A binder at this site had to cover aromatic rings and prolines while accommodating charges of both signs, mostly on loops that also offered backbone hydrogen bonds. The target was a YbhB/YbcL family Raf kinase inhibitor-like protein from Nocardia. Nothing was measured: all structures and outcomes were computational predictions.

Target sequence: MPNPTSHQNDVRRTPVRAELHSAAFTDHSTIPDRYSYDGGNVAPPLEWSGIPGDAAEIVLLCEDEDAPGGPFTHWLLTGIAPTATSIRAEAPPPRAVAGPNDFGEVGWSGPRPPVGDQAHRYFFRLYALDRSAGFTKDTTADVVRQAITNHVIASGTLVGLFAA

Starting binder, 73 residues: MKMKWKEIIEEIKRQGKKFALIRNKKGFLLYLYPDGSFRPAFNEPPSSKPKSNPGYRYERDEFEVIEFGEVEQ

A model of the two together, with the target as the first chain:
């Protein structure tokens, strides 16, 4: 059924808040060593809710915001089905595309901040998009961030801490 | 030949080169620069303002050195 106010369908929506959580740590608490680069180096489990029914794609990005020289990408997943509600540590979501990270690797590479620093903040950001963007395994986080800026209809943030 | 991160940086400087092309333990290629910064070699072609990452995350690792070079590919 067409929307009776078609101009609203053409106007970008203010993104709604999605809830993003992990079974492994709470917001602003320590990421367990199992998920760190030198520990187990496996992706942490995530779960979320509040994705609008008209979302076409979910994107996940994890960045170290306290990295010298600017944000450092630890995890980029694109193409996540909009009906997905979780990522399990050992099982990637169907159709999800793992992108390059700033270690020069693919998928998750865990925290490895300088020994002796105060804990760094690792921002897990979930974005629901109003369209499927066709990102590939070669699409970098910088390209994704620019491409999605005007297409995000829901977002959520979870912060983990890690000190080496 | 495997070398530690800081040894490679010293060798780049000693040879007067612009970078080392190196391979990490997972087989991924990196460009490593004399200032200790690095970037992926195969994921992203250089742009007018290429992103370089600080190298402290790799200071404890060894790398296979592929070449010391003047011009990135």

In the starting model, binder strands lay against target residues 103 to 106, while a long binder loop reached target D64, F72 and R112. Each mutant altered the binder, beginning from the best design so far.

## Mutant 1

With K to R at position 26 and N to G at position 43, predicted binding stayed about level. Arginine kept lysine's salt bridge to target E105, as its charge would suggest, and position 43 made no steady contact either way. The starting design was retained.

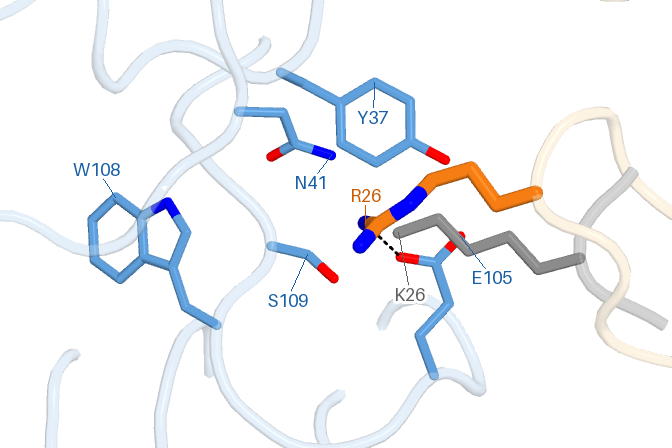
K to R at position 26 near target E105, with the old side chain gray, the new one orange and target residues blue. These views use one predicted model apiece and draw its polar contacts as dashes; some don't hold up in repeat predictions, and the text doesn't count them.

## Mutant 2

The binder bearing F to H at position 28 and R to T at position 60 was predicted to bind less tightly and was dropped. It could not be placed reliably. Binder F28 had covered target G104, E105 and V106, and binder R60 had paired with target D38, so either loss might have mattered.

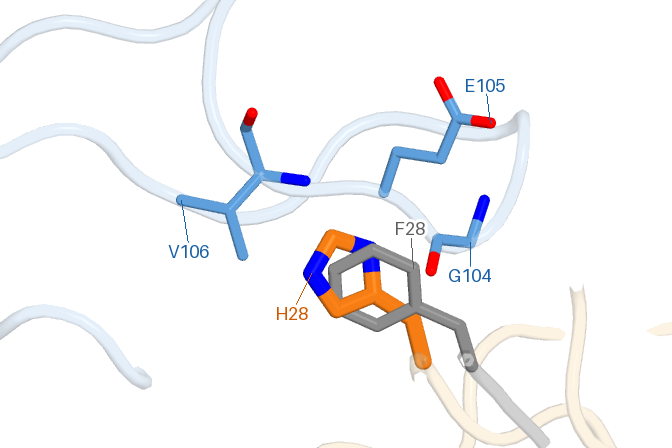
F to H at position 28, with target G104, E105 and V106.

## Mutant 3

R to Y at position 57 with Y to R at position 58 was favorable for predicted binding and became the best design so far. The pose shifted. Tyrosine, now at 57, still packed against target F103 and hydrogen-bonded to its backbone. Arginine traded its salt bridge with target D64 for one with D38, despite lying near the positive target R112. Binder Y56 gained a hydrogen bond to target D64, suggesting that the loop had settled better as a whole.

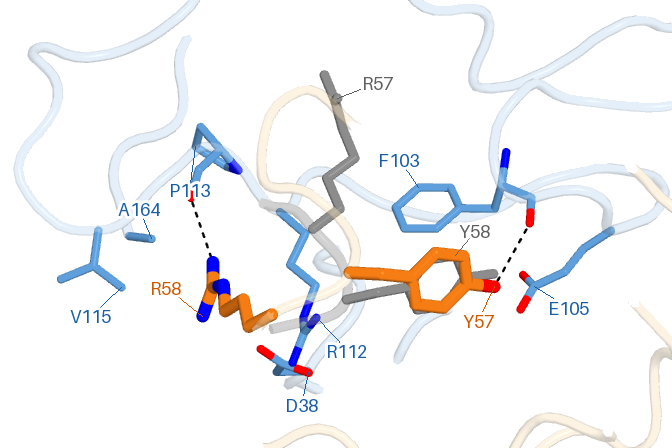
R to Y at position 57 and Y to R at position 58, with target D38, F103 and R112.

## Mutant 4

F to Y at position 38 and S to N at position 47 moved predicted binding upward, and both were kept. The strand residue Y38 preserved ring packing on target F103, while its hydroxyl allowed a hydrogen bond to the target D102 backbone. That plausibly helped, though binder N47 also began to graze target T140.

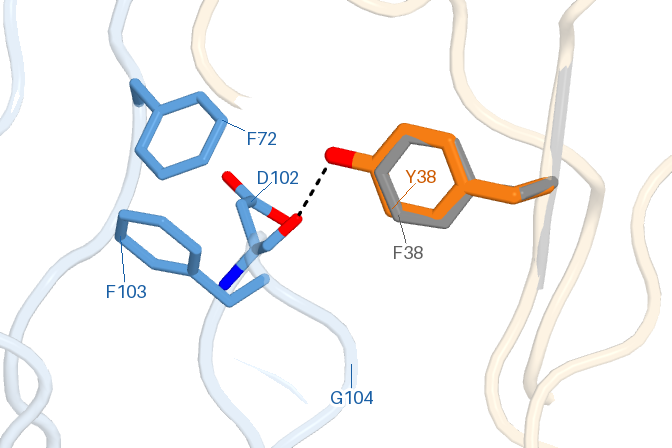
F to Y at position 38, with target D102 and F103.

## Mutant 5

The binder bearing N to R at position 24 was predicted to bind far less tightly and was discarded. Asparagine had hydrogen-bonded from a strand to target E105. Arginine offered a complementary charge, yet no dependable pose emerged; perhaps it was too long for this spot.

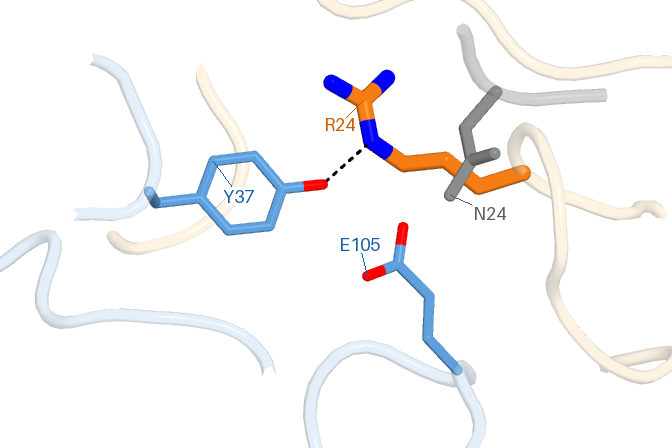
N to R at position 24, with target Y37 and E105.

## Mutant 6

E to N at position 44 improved predicted binding and was carried forward. Glutamate had lacked a steady contact, and asparagine only brushed target K137 and D138. However, binder P45 and P46 now packed against target D138, while binder P40 and F42 lost contacts. Removing a negative charge probably let this loop approach the aspartate.

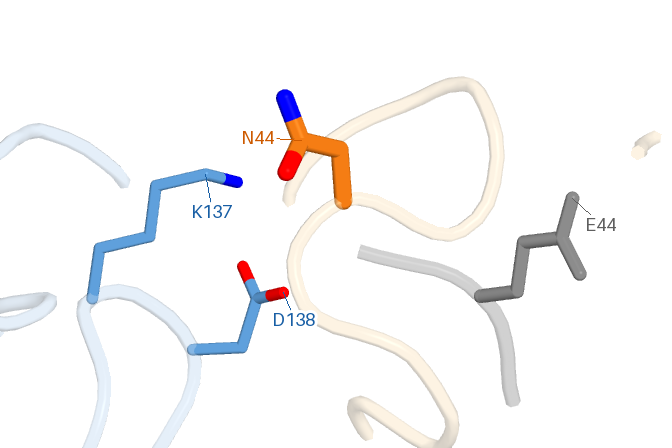
E to N at position 44 near target K137 and D138, with the old binder laid onto the new pose.

## Mutant 7

With R to V at position 58 and D to Y at position 61, predicted binding fell sharply, and neither was kept. The substitutions removed the charges that had paired with target D38 and R112, respectively. That might explain why no credible pose was found.

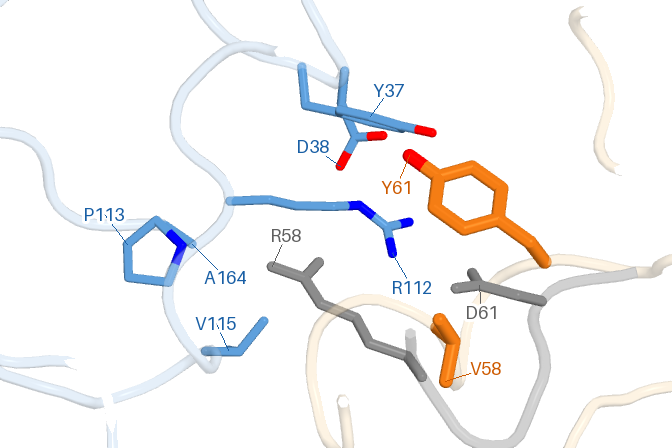
R to V at position 58 and D to Y at position 61, laid onto the earlier pose near target D38 and R112.

## Mutant 8

The binder bearing N to R at position 44, P to V at position 45 and Y to H at position 57 was expected to bind much more weakly and was set aside. Its placement was uncertain. Binder P45 had rested on target P100 and D138, and binder Y57 on target F103, but no single cause could be isolated.

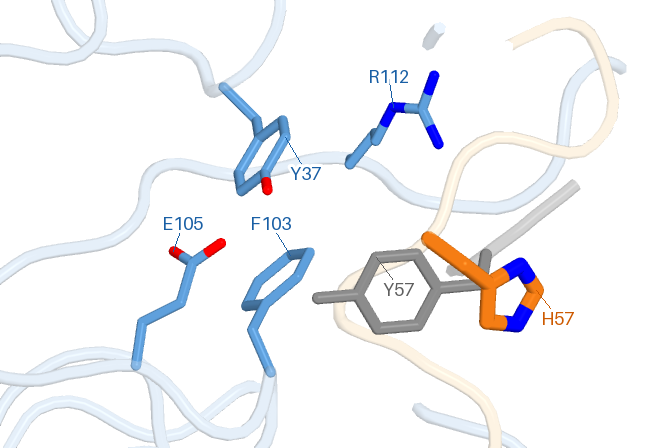
Y to H at position 57, laid onto the earlier pose near target F103.

## Mutant 9

P to S at position 54 was unfavorable for predicted binding, so proline stayed. Serine still touched target P68 and added a hydrogen bond to its backbone, but lost target F72. Binder Y38 and P46 also lost packing. The new bond apparently did not repay these scattered losses.

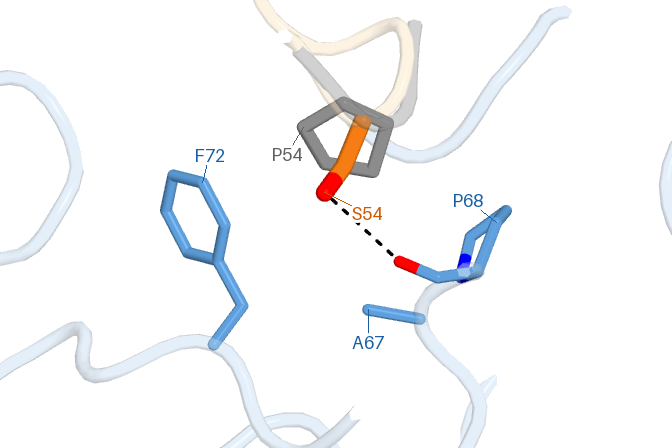
P to S at position 54, with target P68 and F72.

## Mutant 10

K to F at position 51 and G to L at position 55 sent predicted binding steeply downward and were dropped. Phenylalanine still touched target D102 but could not form lysine's salt bridge. Leucine added packing on target A67, P68 and P114, yet replacing glycine may have strained the loop. Binder P45 and P46 also lost their contacts.

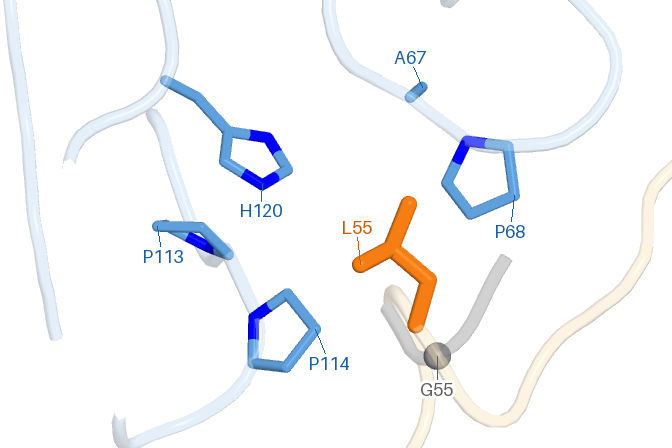
G to L at position 55, with target A67, P68 and P114.

## Mutant 11

The binder bearing F to D at position 42, P to L at position 46 and P to A at position 54 was predicted to bind more tightly and became the best design so far. The new residues did little directly: D42 made no steady contact, L46 skimmed target residues 138 to 140, and A54 kept target P68 but lost F72. Binder N44, however, now hydrogen-bonded to the target D138 backbone. Removing prolines may have let the loop resettle.

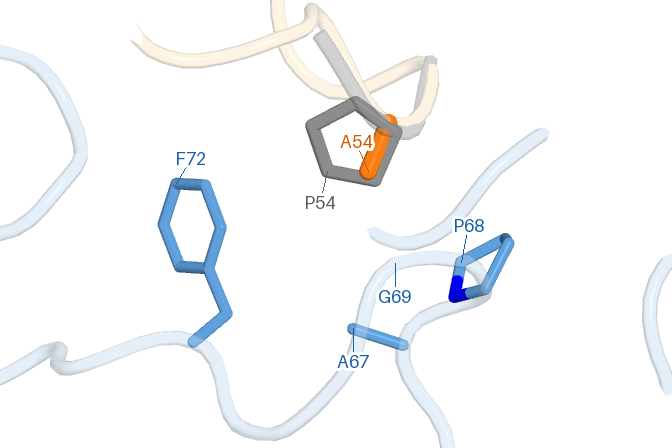
P to A at position 54, with target P68 and F72.

## Mutant 12

L to F at position 30 was strongly unfavorable for predicted binding and was not kept. Leucine had packed from a strand onto target G104. Glycine lets a partner come close to the backbone, so the larger ring may not have fitted, although no reliable pose was available to show this.

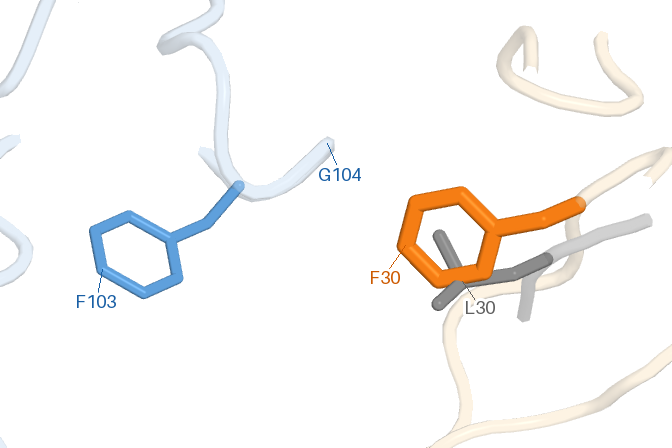
L to F at position 30, with target F103 and G104.

## Mutant 13

With N to F at position 47, K to H at position 51 and Y to P at position 57, predicted binding dropped greatly, and the mutant was discarded. No trustworthy pose remained. The original residues had supplied, respectively, packing on target T140, a salt bridge to D102 and contacts with F103; any of these losses could have contributed.

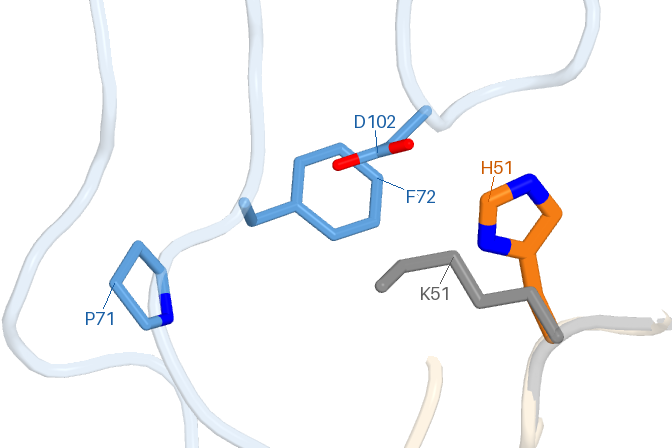
K to H at position 51, laid onto the earlier pose near target F72 and D102.

## Mutant 14

The binder bearing F to M at position 28 and Y to H at position 56 was modelled as binding far less tightly and was dropped. Methionine lost target V106. Tyrosine had hydrogen-bonded to target D64 and Y122 while packing among F72, H74, F103, R112 and P113. The shorter histidine kept only F72, F103 and a backbone hydrogen bond to R112, making it the likelier, though unproven, cause.

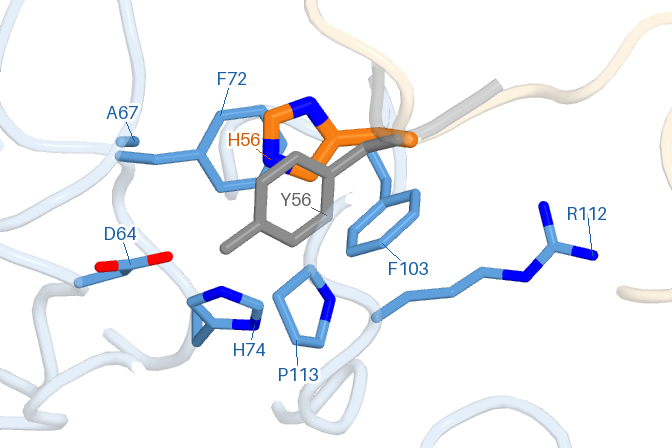
Y to H at position 56, with target D64, F72, H74 and F103.

## Mutant 15

K to L at position 25 with R to E at position 58 was highly unfavorable for predicted binding, and neither was retained. Position 25 had no steady contact in either form. Glutamate still packed on target R112 but lost the salt bridge to D38 and the hydrogen bond to the P113 backbone. Those interactions seemingly outweighed matching R112's charge.

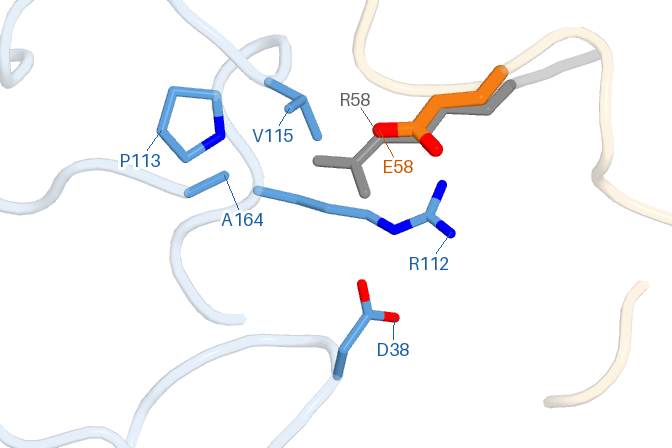
R to E at position 58, with target D38, R112 and P113.

## Mutant 16

P to L at position 40 and N to Q at position 44 lowered predicted binding greatly and were discarded. Leucine still packed on target G104, but the longer glutamine lost the hydrogen bond to the target D138 backbone. Amide reach may have mattered, as might proline's hold on the binder's shape.

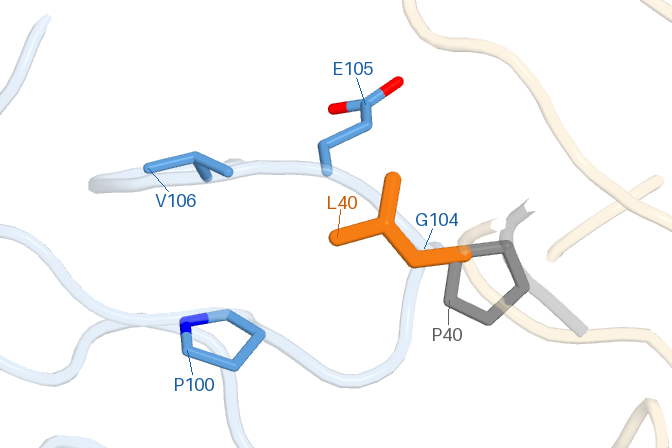
P to L at position 40, with target G104.

## What the predictions favored

Mutant 11 was the best overall, carrying the substitutions of mutants 3, 4 and 6 as well. It had a confidently modelled interface and far better predicted binding than the start.

Final binder: MKMKWKEIIEEIKRQGKKFALIRNKKGFLLYLYPDGSYRPADNNPLNSKPKSNAGYYRERDEFEVIEFGEVEQ

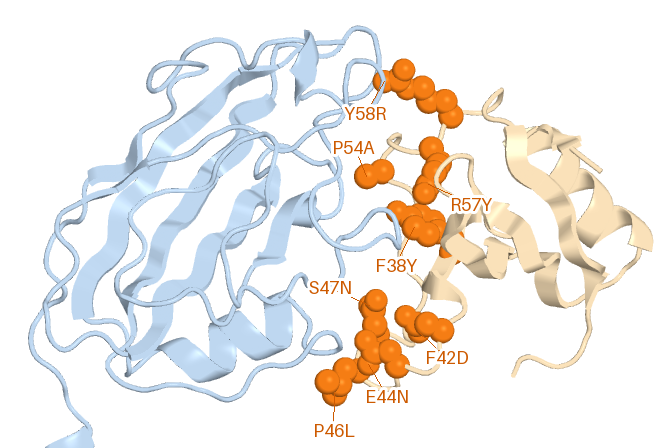
The final complex, with the target pale blue, the binder pale orange and side chains that differ from the start as orange spheres.

The predictions favored tyrosines around target F103: binder Y56 reaching target D64 and Y122, with Y38 and Y57 combining packing and backbone hydrogen bonds. Binder K51, R58 and D61 supplied opposite charges for target D102, D38 and R112, respectively. Binder L30 and F28 provided nonpolar cover for target residues 104 to 106, while the short amides of binder N24 and N44 suited target E105 and the D138 backbone.

The clearest binder substitutions to avoid, each tested alone, were arginine at 24, phenylalanine at 30 and serine at 54. Combined mutants also argued, less directly, against removing the salt bridges, shortening Y56 or lengthening N44.